The target is a protein from Acholeplasmataceae with an eL8/eL30/eS12/Gadd45 ribosomal protein domain, and the sequence here may cover just that domain. Its site brings together a strand, several helices and loops bearing positive charges.

The target sequence: MEKTSALQVLGLANRANELVLGYDPVLSSIQKNKVKLVLIASDASSKTKDTFSKKCFFYKIEMLVVFTSSELSQALGRKTKIVGIKDQGFGELIKKRIEVK

Our starting binder, an antibody Fv: VH: QVQLQETGGGLVQPGGSMKISCVTSGFSSIPQDISWVRQSPGKGLEWVAEITNAVPDYTTYYAPSVKGRFTVSRDDSQNMVYLQMNNLRAEDTGIYYCAQEGEEGDTLEYWGQGTTVTVSS VL: DIVLTQTPLTLPVSPGQRATISCRASQSLIYQGFNYVNWYQQKPGQPPKLLVHAASKLQSGVPARFSGSGSGTDFTLTIHPVEPEDFATYYCQQTAQTPYTFGGGTKLEIK

Predicted starting complex, target first:
Amino acid sequence: MEKTSALQVLGLANRANELVLGYDPVLSSIQKNKVKLVLIASDASSKTKDTFSKKCFFYKIEMLVVFTSSELSQALGRKTKIVGIKDQGFGELIKKRIEVK
Amino acid sequence: QVQLQETGGGLVQPGGSMKISCVTSGFSSIPQDISWVRQSPGKGLEWVAEITNAVPDYTTYYAPSVKGRFTVSRDDSQNMVYLQMNNLRAEDTGIYYCAQEGEEGDTLEYWGQGTTVTVSS
Amino acid sequence: DIVLTQTPLTLPVSPGQRATISCRASQSLIYQGFNYVNWYQQKPGQPPKLLVHAASKLQSGVPARFSGSGSGTDFTLTIHPVEPEDFATYYCQQTAQTPYTFGGGTKLEIK
């Protein structure tokens, strides 16, 4: 697993304004079909993971639980446990980097 | 059902040190990001510090007024969060609350009853 | 640091009336379309209680007579009608950036 490489791509996506950060903004973006991939921090509560899992399933958006909130927050420069990726290309690249590419 | 309880407050001289504690309890996976908030007549409510629940690499955040003097830590095996306060000043006097973050990540949903810290000669 | 200014400091009001409490931020509290403002109620001898998050979203169990509104830098908490149990101090809080900061409070008093 190449978490560092995936987190660097996530940082690039953030600088490109292709991310949505936070509970409410990401939940809204799922419901409006504005995100292609959702990342939930591994240390998010079971209730939060359940809420987003159900929403992502309903709206047919992929959800991954790979990074801690510390890793996400450090990569993005803002405390966050929930990230939505707007761009399909960045989403696919992040997934490939997680899979040890 | 989430409950928080602060302990360890009391009287301390300026320049002294004090450690206060927060015991957390509950039956479900409620977020364990914990903030310390203090309250004084002169400054009202003031956010002081936070520690996240990101095992194993907990992240801490501090208000500028306490950075370098206060250290927040946790012992998850005992459901305890601590605030070590060093080089205390009169303006650190107040009621210290521990509060647990809500699901939204930026709210303080569950609060303890507070413990009083008095910094006086 | 973001400064929150609450007005008035003290608000005398009779039960049944409308109370409006203002919170003004030194800079915008909007991030990605959401206003990062919370409102808390505090009664003597008790910790603060969360009433509103994201400027206008009522917490579970909070009576509908409470409402939050505003955007950017100007926010209000409205209580209508005021009930006897509502006499308390109210605080706004911003969480748009660290350090998180609170307003100075507004004490709602019986007239």
């Amino acid at each position: 697993m190449e978490k560092t490489s995936a987190l660097q791509v996530l940082g690039l996506a953030n600088r490109a304004n292709e991310l949505v950060l936070g509970y409410d903004p990401v939940l809204s973006s799922i419901q409006k079909n504005k995100v292609k991939l959702v990342l939930i921090a591994s240390d998010a509560s079971s209730k939060t993971k359940d809420t987003f899992s159900k929403k992502c399933f309903f709206y047919k958006i992929e959800m991954l639980v790979v990074f801690t909130s510390s890793e996400l927050s450090q990569a993005l420069g803002r405390k966050t446990k929930i990230v939505g990726i707007k761009d399909q290309g960045f989403g696919e690249l992040i997934k490939k980097r997680i899979e040890v590419k | 059902q989430v409950q928080l309880q602060e302990t360890g407050g009391g009287l301390v001289q300026p320049g002294g040190s004090m450690k206060i504690s927060c015991v957390t309890s509950g039956f479900s996976s409620i977020p364990q990001d914990i903030s310390w908030v203090r309250q004084s007549p002169g400054k009202g409510l003031e956010w002081v510090a936070e520690i996240t629940n990101a095992v194993p690499d907990y992240t801490t955040y501090y208000a500028p007024s306490v950075k370098g003097r206060f250290t927040v830590s946790r012992d998850d095996s005992q459901n305890m969060v601590y605030l070590q306060m060093n080089n205390l000043r009169a303006e650190d006097t107040g009621i210290y609350y521990c509060a647990q973050e809500g699901e939204e990540g930026d709210t303080l949903e569950y609060w303890g009853q507070g413990t009083t810290v008095t910094v006086s000669s | 640091d973001i400064v929150l200014t609450q007005t008035p400091l003290t608000l005398p009001v009779s039960p049944g009336q409308r109370a409006t409490i203002s919170c003004r931020a030194s800079q915008s509290l909007i991030y990605q379309g959401f206003n990062y403002v919370n409102w808390y109620q505090q009664k003597p001898g008790q910790p603060p209680k969360l009433l509103v998050h994201a400027a206008s979203k009522l917490q579970s169990g909070v009576p509908a007579r409470f409402s939050g509104s505003g955007s950017g830098t100007d926010f209000t908490l409205t209580i209508h009608p005021v009930e006897p149990e509502d006499f308390a101090t109210y605080y706004c809080q911003q969480t748009a950036q660290t350090p998180y900061t609170f307003g100075g409070g507004t004490k709602l008093e019986i007239k």

H: and L: mark heavy- and light-chain residues, and unprefixed residues are the target's. Numbering is sequential along each chain. All structures and binding outcomes here are computed rather than measured. We compare each design with the parent sequence, the best one so far.

## Design 1

We begin with H:P31H and H:E104I. The proline, in CDR-H1, has no steady contact, while the glutamate, in CDR-H3, grazes Y23 and D24. In silico, the pair should lower affinity.

The histidine only brushes D43 and K81. The isoleucine rests against Y23, and H:E101 gains a salt bridge to K81. But H:N53 loses its hydrogen bond to the D43 backbone and L:K57 its salt bridge to D24, which may outweigh those gains.

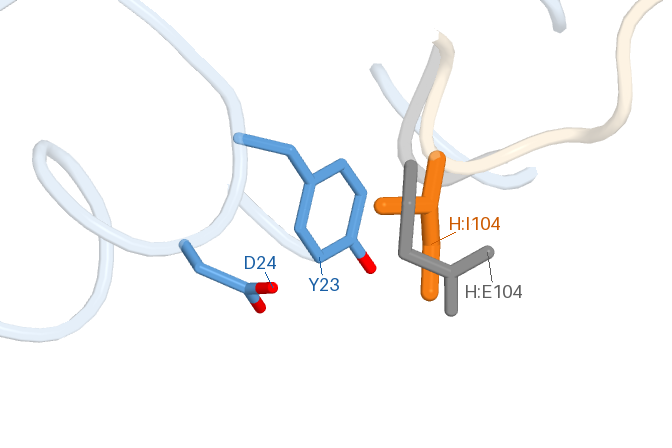
H:E104I beside Y23 and D24, with the old side chain gray, the new one orange and target residues blue. Here and below, any dashes link polar atoms that lie close in one sampled model; the text goes by what most predictions agree on, which may be fewer bonds.

## Design 2

Next come L:F34W and L:H53V. The CDR-L1 phenylalanine lies against D24, P25 and S28, and the framework histidine just reaches D24. With both applied, predicted binding is greatly reduced.

The complex cannot be modelled reliably. Tryptophan may be too large for that helix surface, though the valine could also be responsible.

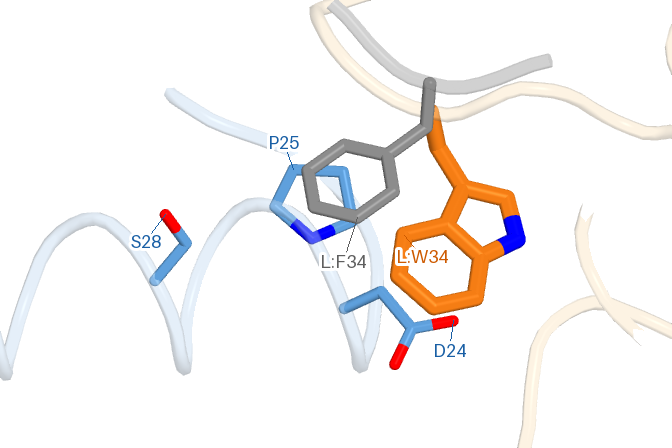
L:F34W with D24, P25 and S28, the variant overlaid on the earlier design's pose.

## Design 3

In CDR-H2, we take H:T52Y and H:T59H. The first threonine skims K79, and the second hydrogen-bonds to S70. Modelled binding under these mutations is impaired.

The tyrosine meets S69, S70 and K79, the histidine touches S70 and hydrogen-bonds to Q74, and H:E104 settles against Y23. Yet the bonds from H:T59 to S70 and H:N53 to K81 disappear, perhaps a poor trade.

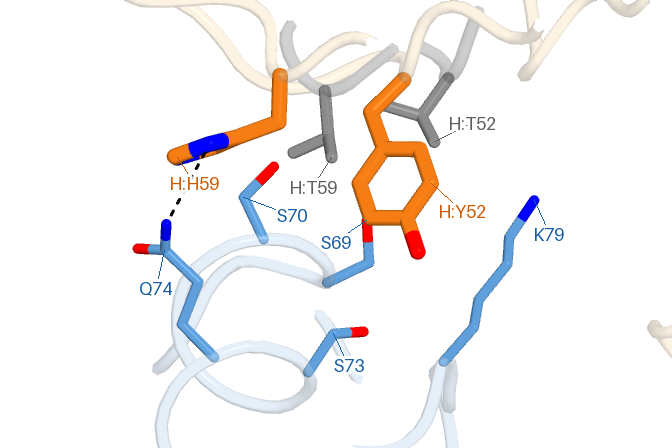
H:T52Y and H:T59H near S69, S70, Q74 and K79.

## Design 4

Now consider H:E103Q and L:Y31H. The CDR-H3 glutamate hydrogen-bonds to S45 and T48 and leans on K47. The CDR-L1 tyrosine sits against L21 and R78. Introduce both and what you get is a steep decline in predicted binding.

No dependable arrangement emerges. Losing a negative charge near lysine could matter, as could placing a smaller, more polar ring beside leucine.

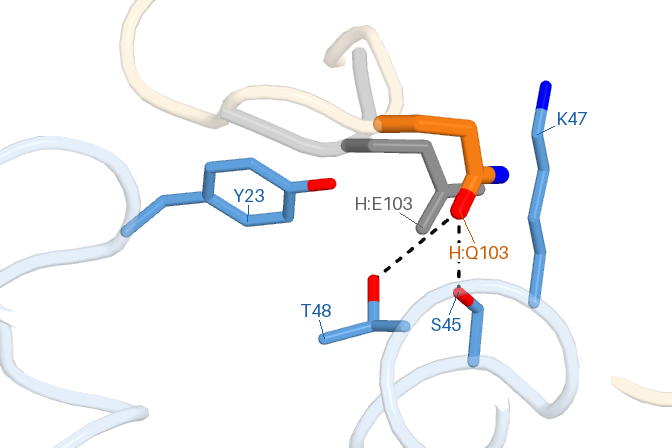
H:E103Q among S45, K47 and T48.

## Design 5

Here we have H:G105L in CDR-H3 and L:Y36L in CDR-L1. The glycine lightly touches K79, as the tyrosine does L21 and P25. A quick computational pass: the pair seems to hurt binding badly.

The binder's placement becomes uncertain. Such faint original contacts don't explain this, though either mutation might disturb its loop.

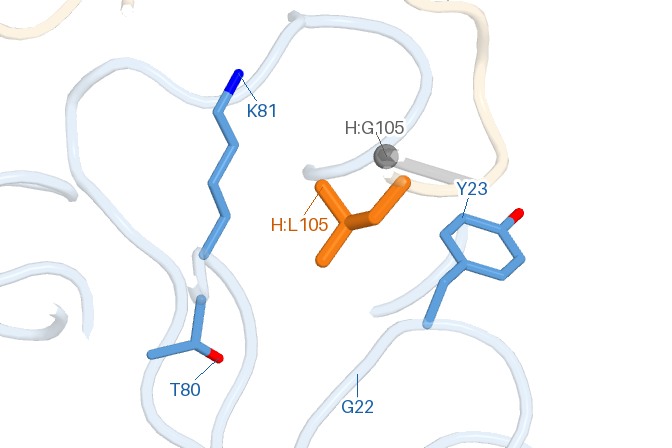
H:G105L with Y23, T80 and K81.

## Design 6

H:E104D shortens the glutamate that grazes Y23 and D24. Compared with the parent sequence, this binder shows a loss of predicted affinity.

H:A54 gains contact with S70, but the new aspartate lies close to D24. Repulsion between like charges is a plausible cause.

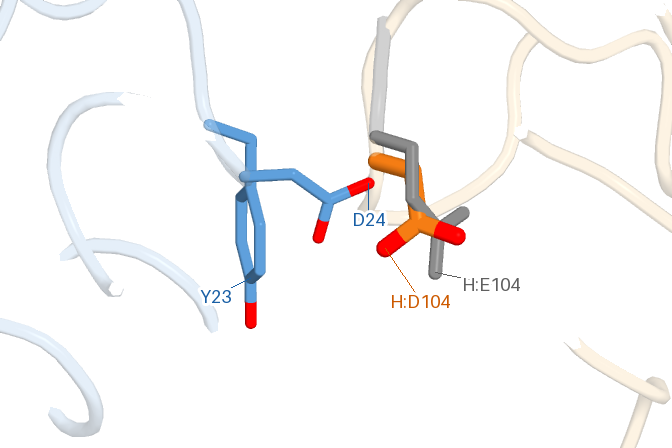
H:E104D next to Y23 and D24.

## Design 7

This design combines H:S29D and L:Q32N. The CDR-H1 serine brushes S46. The CDR-L1 glutamine hydrogen-bonds to the backbone of L19 and L21 and nestles against V20 and P25. In silico, these mutations should lower affinity.

The aspartate merely skims S45, S46 and K47, and the asparagine keeps only faint contacts. It is probably too short to bond with the strand, although its effect isn't isolated.

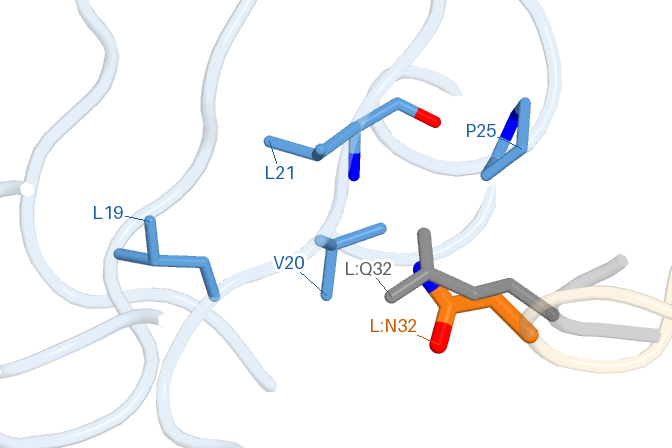
L:Q32N alongside L19, V20, L21 and P25.

## Design 8

L:A96N changes a CDR-L3 alanine whose backbone hydrogen-bonds to R78. With it applied, predicted binding is enhanced.

Asparagine keeps that bond and adds another to R78, while L:Q32 slips off P25. An amide oxygen is a good partner for arginine, which likely explains the gain. We carry L:A96N forward.

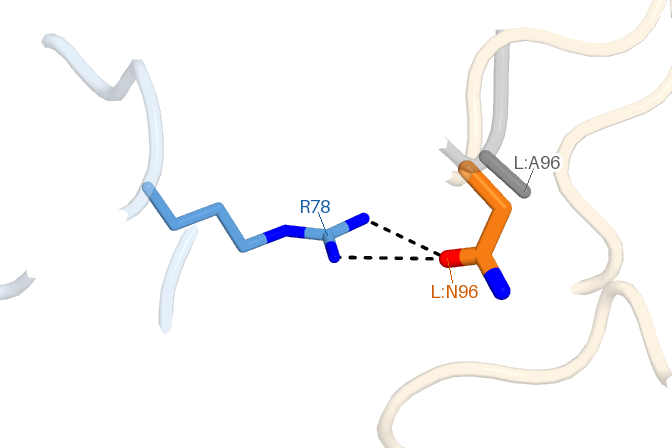
L:A96N beside R78.

## Design 9

We turn to H:G105H and L:K57R. The glycine grazes K79, and the CDR-L2 lysine forms a salt bridge with D24. Modelled binding under this pair is improved.

Arginine preserves the bridge, while histidine finds no steady partner here. H:E103 leaves K47, settles against A44 and S45, and hydrogen-bonds to the S45 backbone. That shift may help, as may arginine's broad charged group, but neither mutation can claim sole credit. Both join the parent sequence.

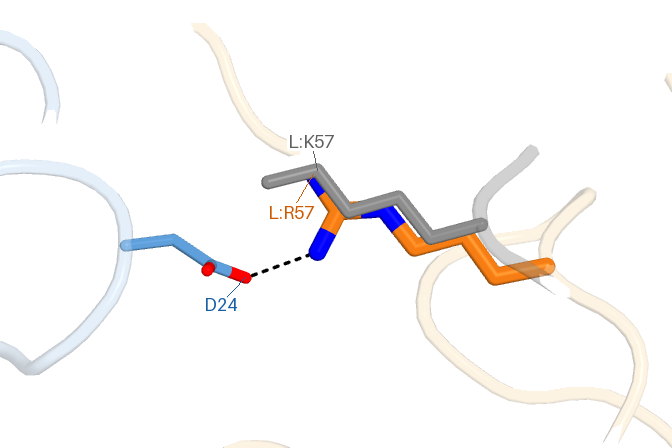
L:K57R with D24.

## Design 10

Next are H:E50W and L:Y36V. The CDR-H2 glutamate lies against K79 and makes a salt bridge with it, while the tyrosine skims L21, P25 and R78. Introduce these and you get a sharp decline in computed binding.

Tryptophan still touches K79 but cannot balance its charge. Valine has no steady contact, and H:E103 loses a salt bridge to K81. Lost charge pairing is a likely cause, though replacing L:Y36 may contribute.

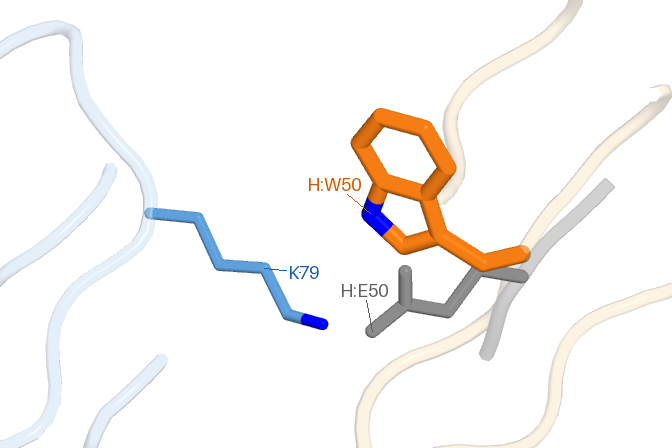
H:E50W with K79.

## Design 11

L:F34Y adds a hydroxyl to the ring resting on D24, P25 and S28. On a quick computational pass, it seems to hurt binding greatly.

Tyrosine keeps D24 and P25 but loses S28. The fit may be too exact to accommodate even a hydroxyl.

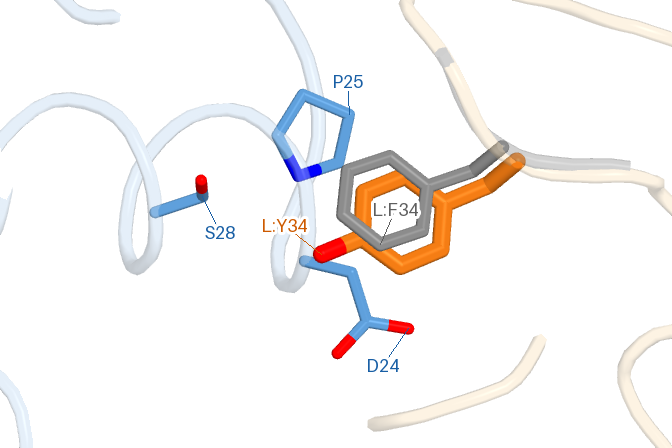
L:F34Y with D24, P25 and S28.

## Design 12

L:Y31M replaces the ring lying against L21 and R78. Relative to the parent sequence, the binder shows a large loss of predicted affinity.

The model gives no trustworthy placement. Methionine is hydrophobic but flexible, so this spot may need a flat aromatic face against the leucine and arginine.

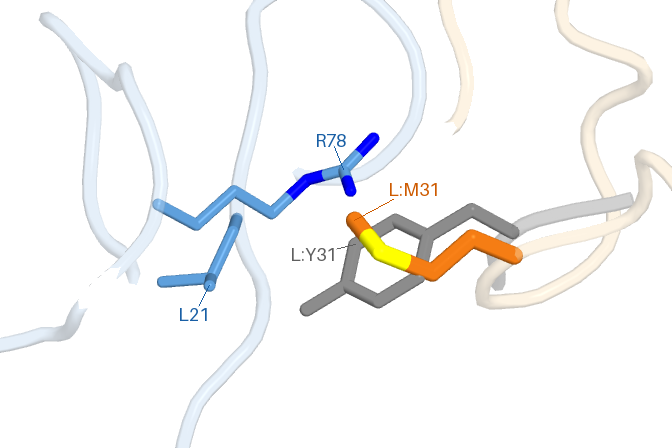
L:Y31M with L21 and R78.

## Design 13

L:F34M returns us to the phenylalanine on D24, P25 and S28. In silico, it should lower affinity substantially.

Methionine also keeps D24 and P25 and loses S28. Across the interface, H:E103 loses its contacts with A44, K81 and the S45 backbone. Phenylalanine's particular shape may help seat the whole binder.

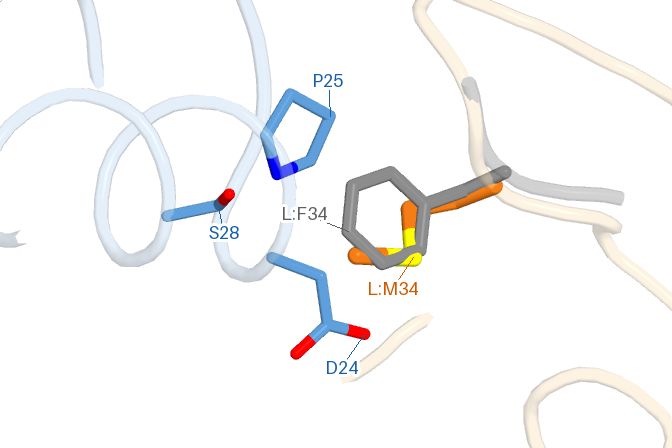
L:F34M with D24, P25 and S28.

## Design 14

Now we pair H:D106F with L:Y31F. The CDR-H3 aspartate has no steady target contact, and the tyrosine sits against L21 and R78. With both applied, predicted binding is enhanced.

H:F106 lies against K79, plausibly covering its hydrocarbon stem. L:F31 retains L21 and R78, suggesting that the ring matters more than the hydroxyl. We cannot divide the credit, and both go forward.

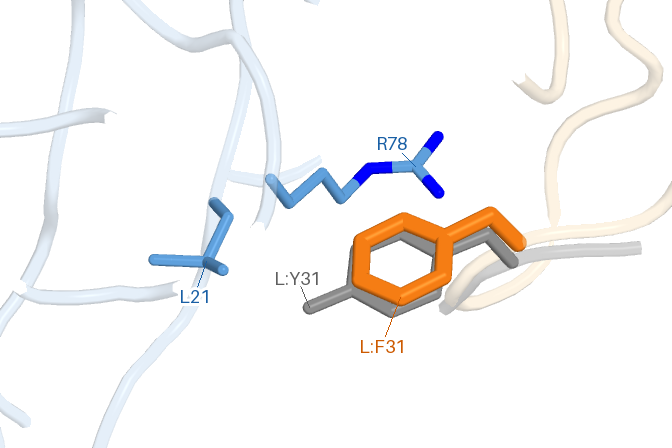
L:Y31F against L21 and R78.

## Design 15

Take H:T52E and H:E104D. In this parent sequence, the threonine has no steady contact and the glutamate rests on Y23. Modelled binding under these mutations is impaired.

H:E52 hydrogen-bonds to S69, and H:H105 gains contact with D24. H:D104 keeps Y23 but again sits near D24, so the repulsion suspected in design 6 may be at work.

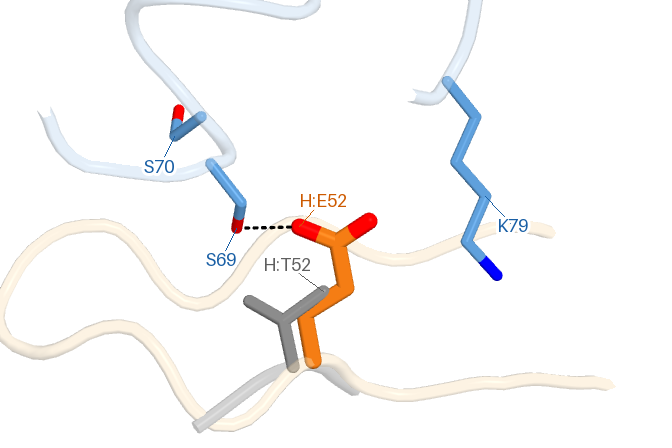
H:T52E near S69, S70 and K79.

## Design 16

H:D33Y replaces a CDR-H1 aspartate that forms a salt bridge with K81. Introduce it and what you get is a decline in predicted binding.

Tyrosine hydrogen-bonds to S69 and touches S69, K79 and K81, while H:Q32 gains a hydrogen bond to K81. These additions apparently cannot make up for the lost charge pair.

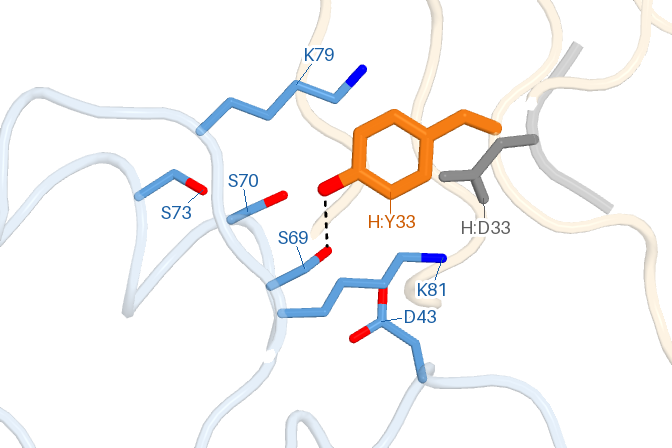
H:D33Y among S69, K79 and K81.

## What the target wants

The best overall is design 14, carrying L:A96N, H:G105H, L:K57R, H:D106F and L:Y31F. Its predicted binding is far better than the starting binder's, and its interface is modelled with confidence.

Its sequence: VH: QVQLQETGGGLVQPGGSMKISCVTSGFSSIPQDISWVRQSPGKGLEWVAEITNAVPDYTTYYAPSVKGRFTVSRDDSQNMVYLQMNNLRAEDTGIYYCAQEGEEHFTLEYWGQGTTVTVSS VL: DIVLTQTPLTLPVSPGQRATISCRASQSLIFQGFNYVNWYQQKPGQPPKLLVHAASRLQSGVPARFSGSGSGTDFTLTIHPVEPEDFATYYCQQTNQTPYTFGGGTKLEIK

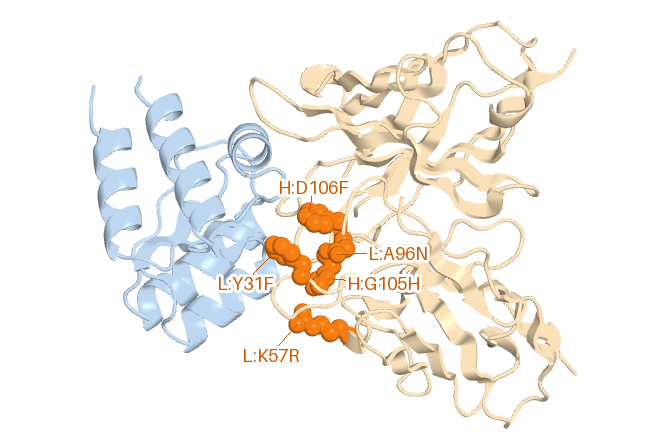
The whole final complex, with the target pale blue, the binder pale orange and side chains that differ from the start as orange spheres.

On the heavy chain, the predictions favor acids around the target's lysines: H:E50 and H:E101 at K79, and H:D33 and H:E103 at K81. H:E103 also hydrogen-bonds to S45 and T48. The favored design supplements these with H:F106 against K79, and hydrogen bonds from H:T59 to S70 and H:H105 to D24.

On the light chain, they favor an aromatic ring at L:31 against L21 and R78, and specifically phenylalanine at L:34 against D24, P25 and S28. They also favor glutamine's reach from L:32 to the strand backbone, a positive charge at L:57 for D24, and asparagine at L:96 for R78.

They argue against aspartate at H:104 near D24, methionine in place of either CDR-L1 contact ring, and trading salt bridges for bulk. Replacing L:Y36 deserves caution too, though it was never tested alone. On this surface, extra contacts seem to pay off chiefly when the existing charge pairs and close fits survive.